Changing a nanobody against a Bacteroidales helix-turn-helix protein

The target was an HTH cro/C1-type domain-containing protein from Bacteroidales, possibly just one domain of it. The binder was a 117-residue nanobody.

Target sequence: MKPLGQLIKEELAAQERSVSWFARKLNIDRSNVYRLFQKNSIDTLLLARICRVLGKNFFEILSGEFDRVHNSRQ

Starting nanobody: QVQLQESGGGLVQAGGSLRLSCKASGISISSVLTTWYRQAPGKERELVALINGGKPIHTVDSVKGRFTISRDNVQNTVYLEMNNLKPEDTAVYYCNAVDLDDLEEYWGQGTQVTVSS

Predicted structure:
């Protein structure tokens, strides 16, 4: 799985939304958004807010990866 | 009043095991996203594992295969089973709960885990 921050960056780009727009919606500055894109792990509340802003359930993506690894045949 | 109470920390030799508990009151663990975080001295807090309801969602790579998150709905408790502990796992471990419907967040007080070499 790609790092979680990279998945968020790709979704933002797919929705054609700017980093400035995303920073405003999250009420954080732009530098923190760029740092977010580099992270493998994001605090749970922040991730929940990101899911609401982008309309995408990143927790399901994490859950799918967990199931694949733990259900990958015995 | 929502409260989270961690327990099960302590001193253990490298290679050993511990089981942390996070007992919830005032909220059902089946209705929230529960996360274990840890913070070592001089480091930022990092997410370790998370579970939604009864389904483990994520365990970070540094502890993958060694730590398991689970829950017991009857006891209203989330557990972190830690195996093959390393000195690098030394930290204060925090239980966190987020209600995804209203984005309310709750923290426990933390429990110290110390792994001696």
């Amino acid at each position: 799985m790609k790092p979680l921050g990279q998945l968020i960056k790709e979704e933002l780009a797919a929705q054609e939304r700017s980093v400035s727009w995303f920073a405003r919606k999250l009420n954080i500055d732009r530098s923190n958004v760029y740092r977010l894109f580099q992270k493998n792990s994001i605090d749970t509340l922040l991730l929940a807010r990101i899911c609401r802003v982008l309309g995408k359930n990143f927790f399901e993506i994490l859950s799918g990866e967990f199931d694949r690894v733990h259900n990958s045949r015995q | 009043q929502v409260q989270l109470q961690e327990s099960g920390g302590g001193l253990v030799q490298a290679g050993g095991s511990l089981r942390l508990s996070c007992k919830a009151s005032g909220i059902s663990i089946s209705s929230v996203l529960t996360t274990w975080y840890r913070q070592a001295p001089g480091k930022e807090r990092e997410l370790v594992a998370l579970i939604n309801g009864g389904k483990p969602i994520h365990t970070v790579d540094s502890v993958k295969g060694r730590f398991t998150i689970s829950r017991d709905n009857v006891q209203n408790t989330v557990y972190l089973e830690m195996n093959n502990l390393k000195p690098e796992d030394t930290a204060v471990y925090y239980c966190n709960a987020v209600d995804l419907d209203d984005l309310e967040e709750y923290w426990g007080q933390g429990t110290q885990v110390t792994v001696s070499s």

Residues are numbered sequentially along each chain, not by an antibody scheme. The site was largely helical, with the target's nonpolar Leu45, Phe59, Leu62 and Phe66 lying among polar Thr44 and Ser63 and charged Asp43, Arg52 and Asp67. The nanobody met it with its three binding loops (CDR1 to CDR3) and framework residues Tyr37 and Arg45.

All structures and outcomes here were computed, not measured. Each trial changed the parent sequence, meaning the best nanobody up to that point.

1. The changes were I57M and E105F. Ile57 in CDR2 had rested against target Phe59, Leu62 and Ser63, and Glu105 in CDR3 against target Leu45. Carrying both, the modelled complex appeared far less stable than the parent's. No reliable binding arrangement emerged, so neither change could be singled out.

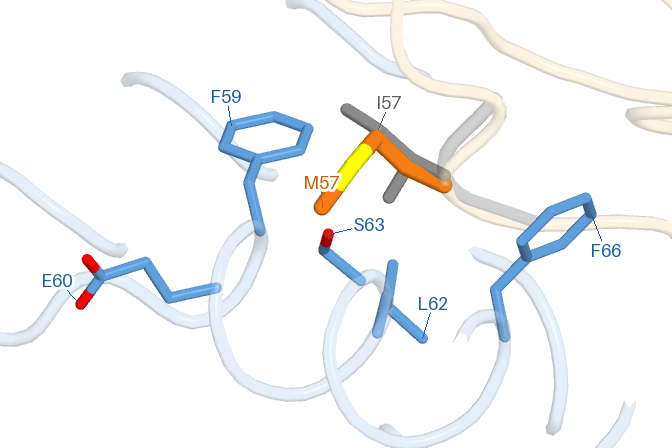
I57M overlaid on the parent's pose near target Phe59, Leu62 and Ser63, with the old side chain gray, the new one orange and target residues blue. In every panel, a dashed line is a polar contact in that particular model; only those that persist from model to model count as bonds in the text.

2. L100F and L103M altered CDR3, where the Leu100 backbone had hydrogen-bonded to target Arg52 and Leu103 had touched target Leu45 and Arg52. Once they were made, the predicted interaction was severely undermined. The nanobody's placement became uncertain; perhaps one or both replacements fitted less well than leucine.

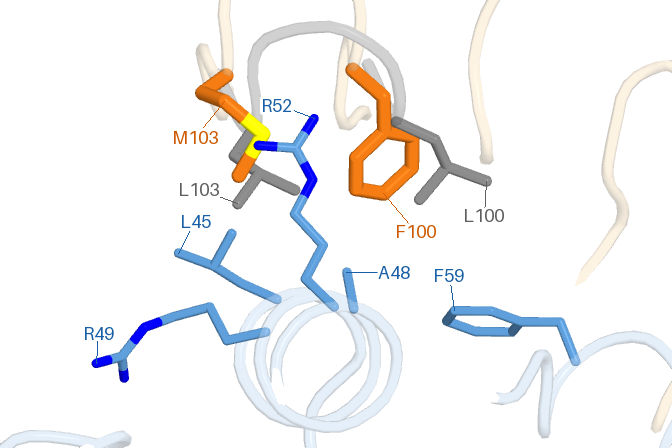
L100F and L103M overlaid on the parent's pose near target Leu45, Ala48 and Arg52.

3. L100Q changed only Leu100, whose backbone had bonded to target Arg52. This form was predicted to grip the target much less tightly, and its position was unresolved. Glutamine could offer the same backbone bond, so leucine's nonpolar side chain probably mattered too.

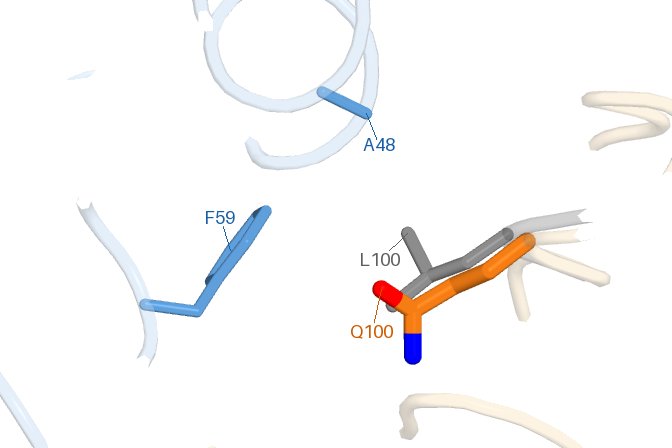
L100Q overlaid on the parent's pose near target Ala48 and Phe59.

4. L50R replaced a CDR2 leucine that had just grazed target Phe59. Given this change, the variant was expected to fall far short of the parent in binding. It found no convincing fit, plausibly because a long, charged side chain is costly to bury beside an aromatic ring.

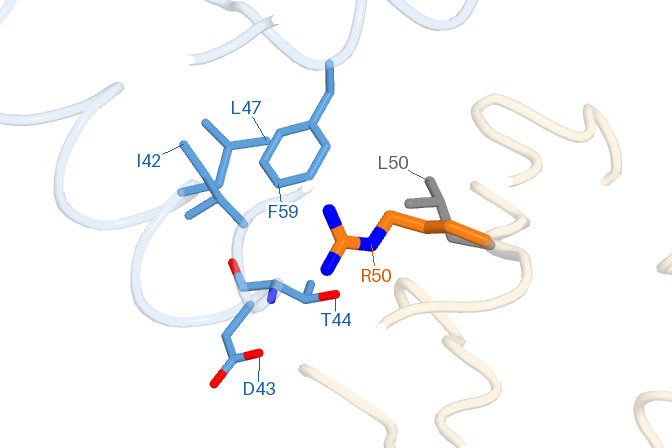
L50R overlaid on the parent's pose near target Asp43, Thr44 and Phe59.

5. H58Y was paired with E105Q. His58 in CDR2 had touched target Leu62, and Glu105 target Leu45. Introduced into the parent sequence, they produced a large loss in predicted binding. There were no dependable contacts to explain it or to separate the two.

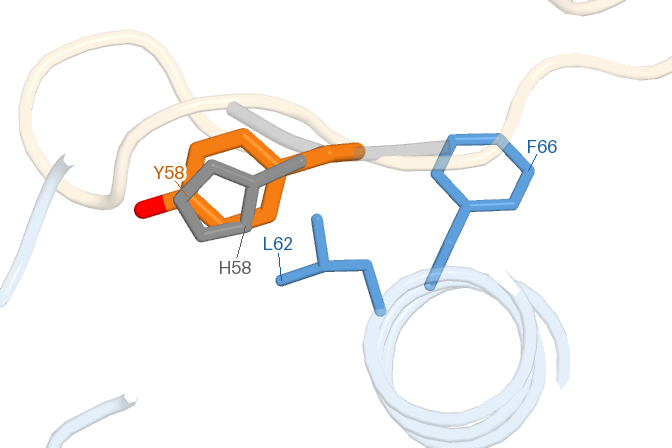
H58Y near target Leu62 and Phe66.

6. The changes were N52Y in CDR2 and D101E in CDR3. Asn52 had made no lasting contact, while the Asp101 backbone had bonded to target Arg52. Carrying both, the modelled complex appeared more stable, and this variant became the parent sequence. Glu101 kept the bond, Tyr52 made no lasting contact either, and the binder's Leu103 gained target Ala48. CDR3 may have settled more snugly, but neither change could be credited alone.

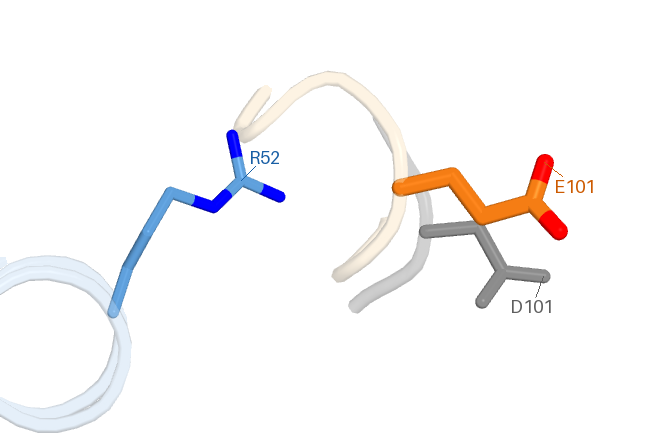
D101E beside target Arg52.

7. L33R came with I57V. Leu33 in CDR1 had lain against target Thr44 and Phe59, and Ile57 against target Phe59, Leu62 and Ser63. Once both were made, the predicted interaction was greatly weakened, with no well-defined complex. A charge at 33 and a shorter side chain at 57 could each have disturbed the covering of Phe59.

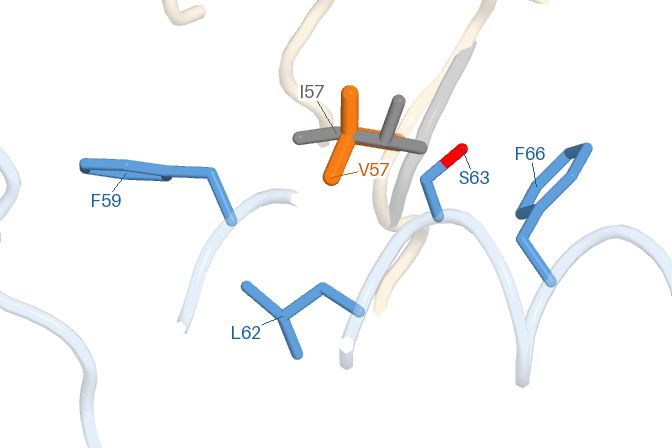
I57V overlaid on the parent's pose near target Phe59, Leu62 and Ser63.

8. L50F and E105M came next. In this parent, Leu50 had touched target Thr44 and Phe59, while Glu105 had touched target Leu45 and sat near the like charge of target Asp43. This form was predicted to grip far less tightly and could not be placed reliably. Crowding by the ring at 50 may have outweighed any relief from repulsion.

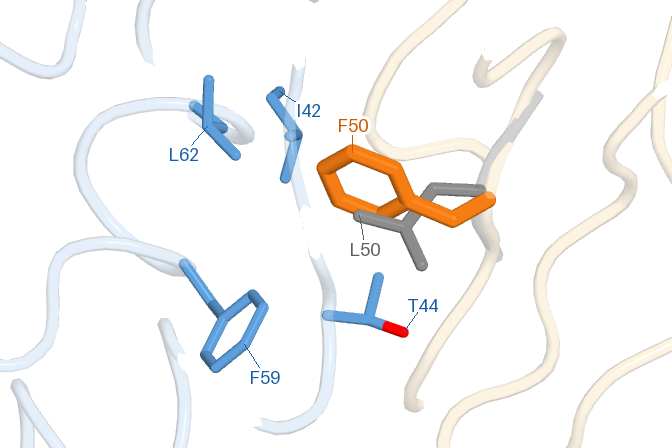
L50F overlaid on the parent's pose near target Thr44 and Phe59.

9. I57V alone trimmed one carbon from the residue touching target Phe59, Leu62 and Ser63. Given this change, the variant was expected to bind far more weakly than the parent. Val57 kept Leu62 and Ser63 but lost Phe59, which the binder's Tyr52 picked up. The binder's Lys55 also lost its hydrogen bond to Ser63. In this parent, isoleucine's extra reach seemed to help seat CDR2.

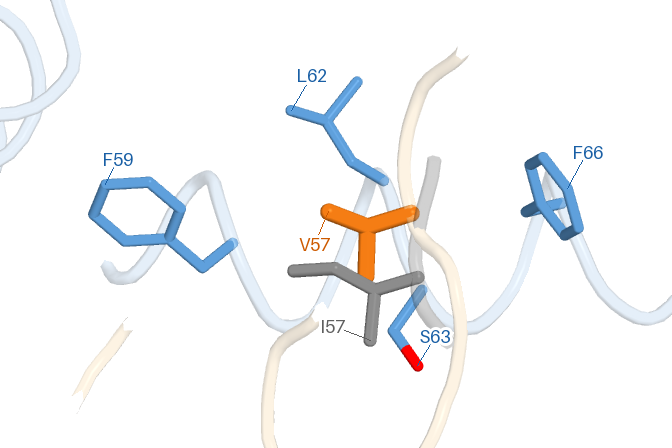
I57V near target Phe59, Leu62 and Ser63.

10. L50V and I57F changed two residues that had shared target Phe59, with Leu50 also on target Thr44 and Ile57 on target Leu62 and Ser63. Introduced together, they produced a loss in predicted binding. Val50 only brushed Thr44, Phe57 missed Leu62, and the binder's Lys55 lost its bond to Ser63. Framework Tyr37 and Arg45 gained contact with target Asp43, apparently too little to offset the poorer packing.

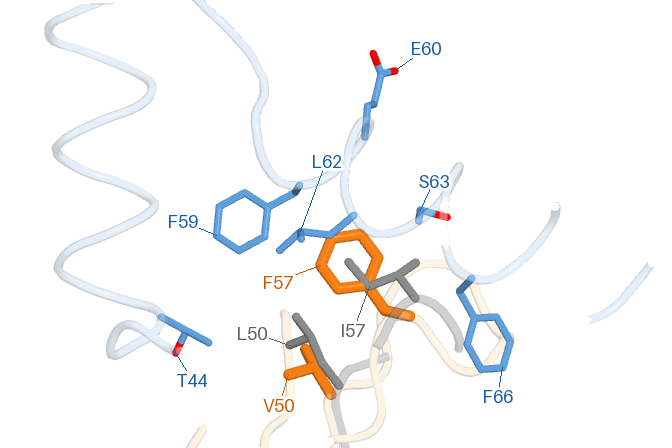
L50V and I57F near target Thr44, Phe59, Leu62 and Ser63.

11. T35E replaced a CDR1 threonine that had sat against target Thr44. Carrying it, the modelled complex appeared far less stable, and no trustworthy arrangement was found. A longer, negative side chain probably suited neither this close contact nor the neighboring target Asp43.

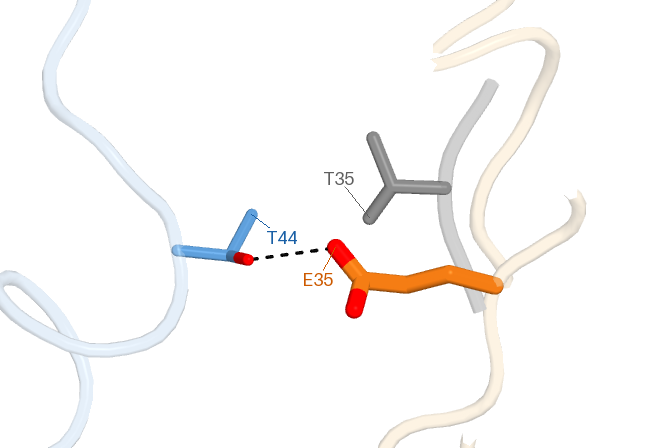
T35E beside target Thr44.

12. P56N replaced the CDR2 proline resting on target Phe66. Once it was made, the predicted interaction was undermined. Asn56 still touched Phe66 and framework Arg45 gained a salt bridge to target Asp43, but the binder's Ile57 lost target Phe59. Proline's rigidity may have held its neighbor in place.

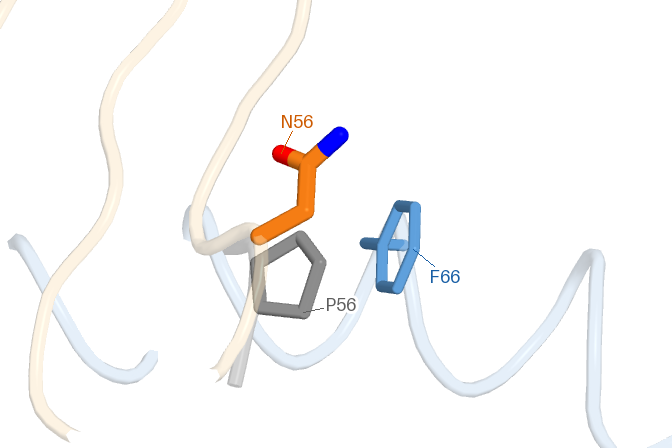
P56N beside target Phe66.

13. The changes were I57L and H58R. Ile57 had touched target Phe59, Leu62 and Ser63, and His58 in this parent had touched target Ile42. This form was predicted to grip much less tightly, with its position left in doubt. Leucine's different branching or arginine's charge could have been responsible.

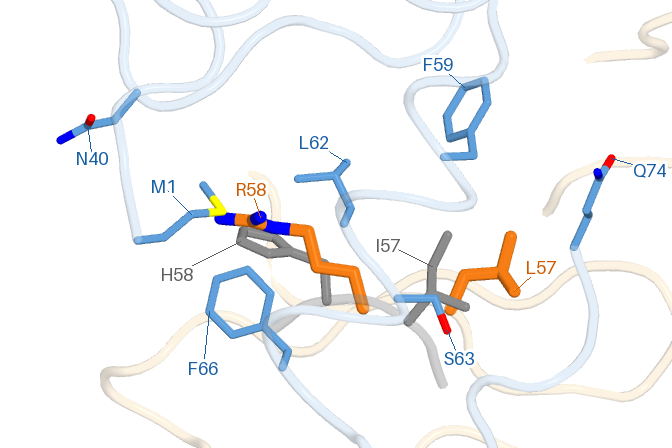
I57L and H58R near target Asn40, Phe59, Leu62 and Ser63.

14. Y52I was combined with E105Q. Tyr52 had lacked a stable contact, and Glu105 had touched target Leu45 near target Asp43. Given both, the variant was expected to fall far short of the parent. Gln105 kept Leu45 without the repulsion, and framework Arg45 bridged to Asp43. However, the binder's Lys55 lost target Ser63 and Asp67, and its Pro56 lost target Phe66. Ile52 made no lasting contact, and that side of CDR2 seemingly loosened, though either change could have caused it.

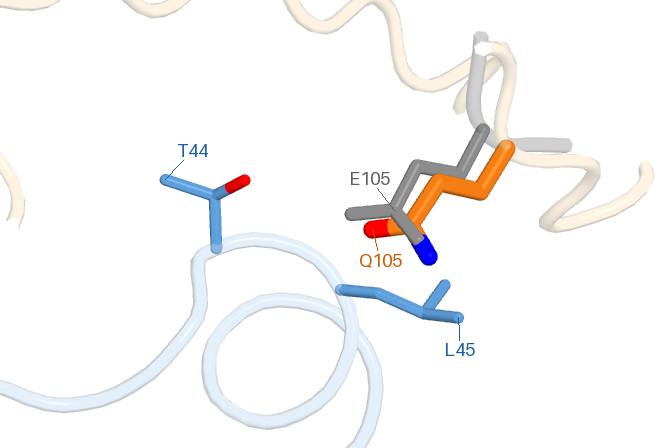
E105Q near target Thr44 and Leu45.

15. G53K added a side chain at a CDR2 position with no persistent target contact. Introduced into the parent sequence, it produced a gain in predicted binding and was carried forward. Lys53 formed a salt bridge with target Glu60, likely by supplying a matching charge within reach. The binder's Tyr52 now hydrogen-bonded to target Asn57 and lay against target Phe59, and framework Arg45 bridged to target Asp43.

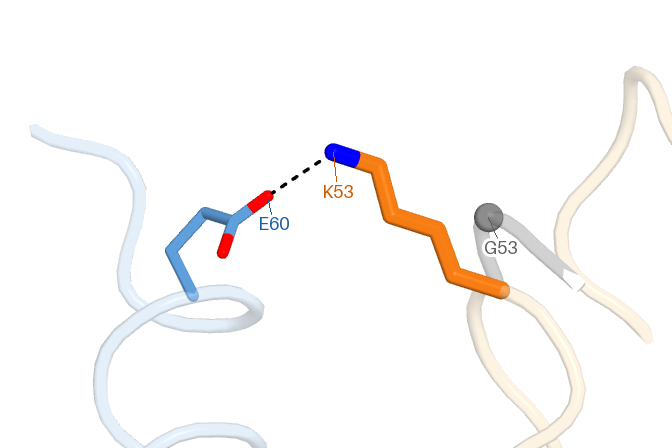
G53K beside target Glu60.

16. L33V came with H58Y. Leu33 had touched target Thr44 and Phe59, and His58 now touched target Ser41. Carrying both, the modelled complex appeared more stable, and the variant became the parent sequence. Both new residues kept the same partners, while framework Tyr37 lost a hydrogen bond to Thr44, so the contacts did not explain the gain. H58Y had fared badly in trial 5, with a different parent and companion change.

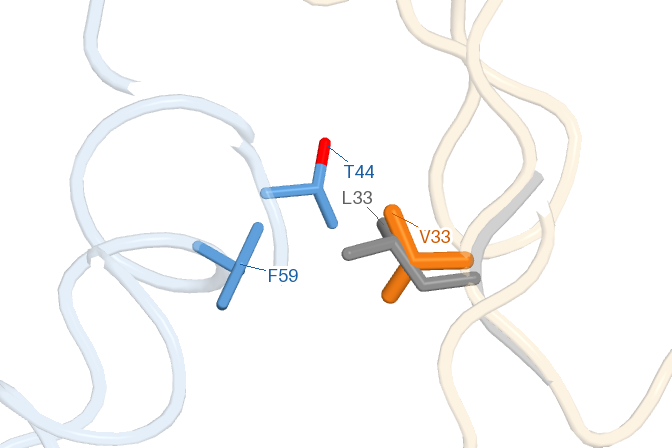
L33V near target Thr44 and Phe59.

17. I57V was paired with E104V. Ile57 had still touched target Phe59, Leu62 and Ser63, while Glu104 in CDR3 had no regular partner. Once both were made, the predicted interaction was roughly preserved, and the parent was retained. Val57 again lost Phe59, Val104 stayed free, and the binder's Leu103 gained target Arg49. The better-anchored CDR2 may have tolerated valine more readily than in trial 9, or E104V may have compensated.

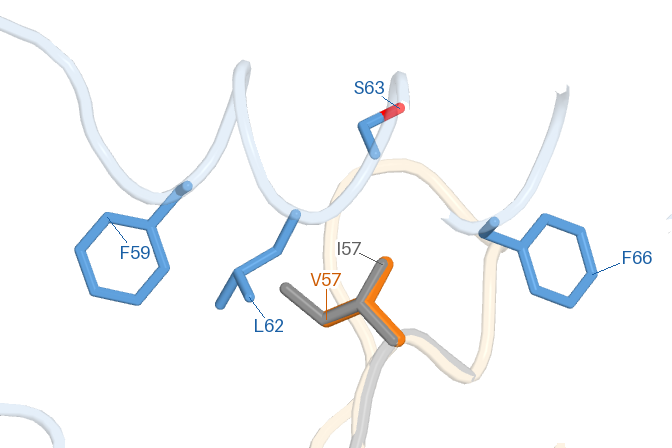
I57V near target Phe59, Leu62 and Ser63.

18. V32H in CDR1 and E104V changed two residues without lasting target contacts. This form was predicted to grip about as tightly as the parent, which stayed in place. The binder's Leu103 again reached target Arg49, but neither new side chain engaged the target, probably explaining the small effect.

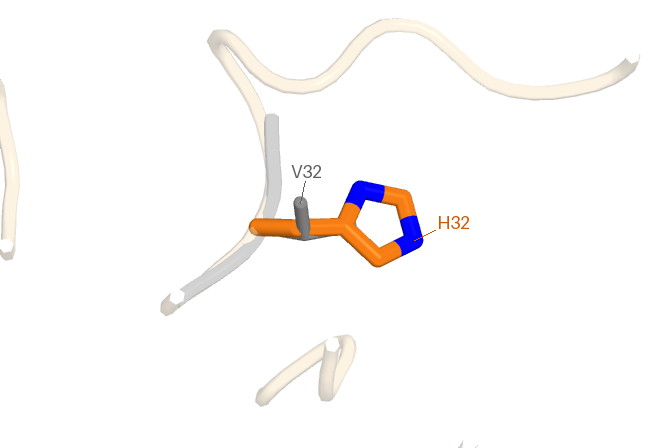
V32H, with no target residue close enough to draw.

19. I29L and T34N changed two CDR1 residues that had no consistent target contact. Given both, the variant was expected to fall short of the parent in binding. Neither new residue engaged the target. The binder's Tyr37, Leu50 and Tyr52 lost packing against target Asp43, Thr44 and Ser63, respectively, although its Lys53 and Leu103 gained packing against target Glu60 and Arg49. The original residues may have supported the nanobody's shape from within.

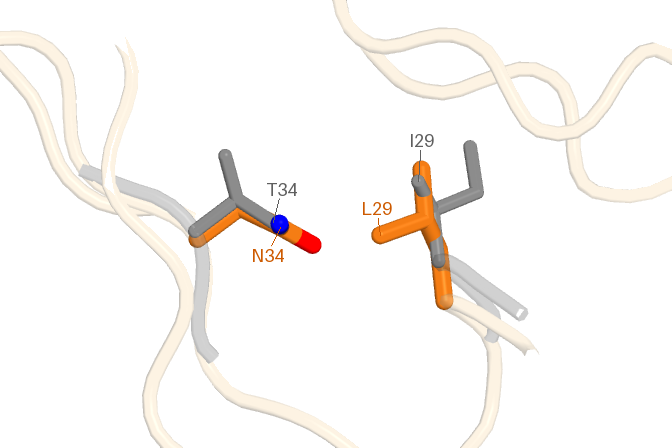
I29L and T34N, with no target residue close enough to draw.

The best design came from trial 16 and carried L33V, N52Y, G53K, H58Y and D101E. It was predicted to bind far better than the starting nanobody, with a confidently modelled interface.

Final nanobody: QVQLQESGGGLVQAGGSLRLSCKASGISISSVVTTWYRQAPGKERELVALIYKGKPIYTVDSVKGRFTISRDNVQNTVYLEMNNLKPEDTAVYYCNAVDLEDLEEYWGQGTQVTVSS

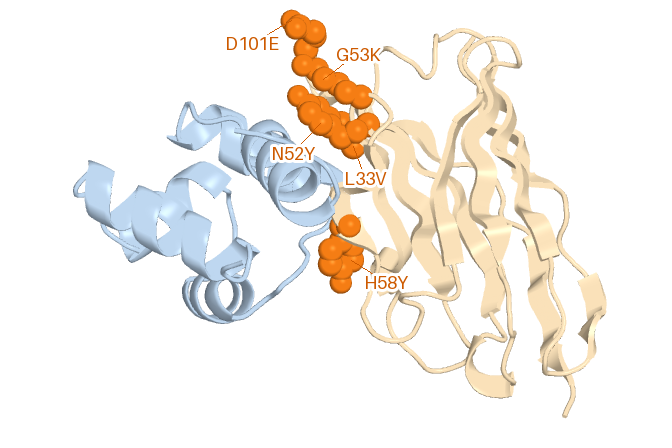
The final complex, with the target pale blue, the binder pale orange and the changed side chains as orange spheres.

The predictions favored a closely fitted nonpolar center. The binder's Val33, Leu50, Tyr52, Ile57 and Leu100 surrounded target Phe59, Pro56 rested on target Phe66, and Val98 and Leu103 covered target Thr44, Leu45 and Ala48. Isoleucine was the safest choice at 57, with valine tolerated only in a later parent alongside E104V.

Around that center, they favored matched polar partners: binder Lys53 for target Glu60, Lys55 for target Ser63 and Asp67, and Arg45 for target Asp43. Binder Thr35 and Tyr37 hydrogen-bonded to target Thr44, Tyr52 to target Asn57 and Glu60, and the backbone at 100 and 101 to target Arg52.

They disfavored arginine at binder position 50, glutamate at 35, glutamine at 100 and asparagine at 56. Every variant replacing Glu105 also scored worse, though always alongside another change. Positions 32 and 104 seemed tolerant, but the paired changes at 29 and 34 showed that residues away from the target could still cost predicted binding.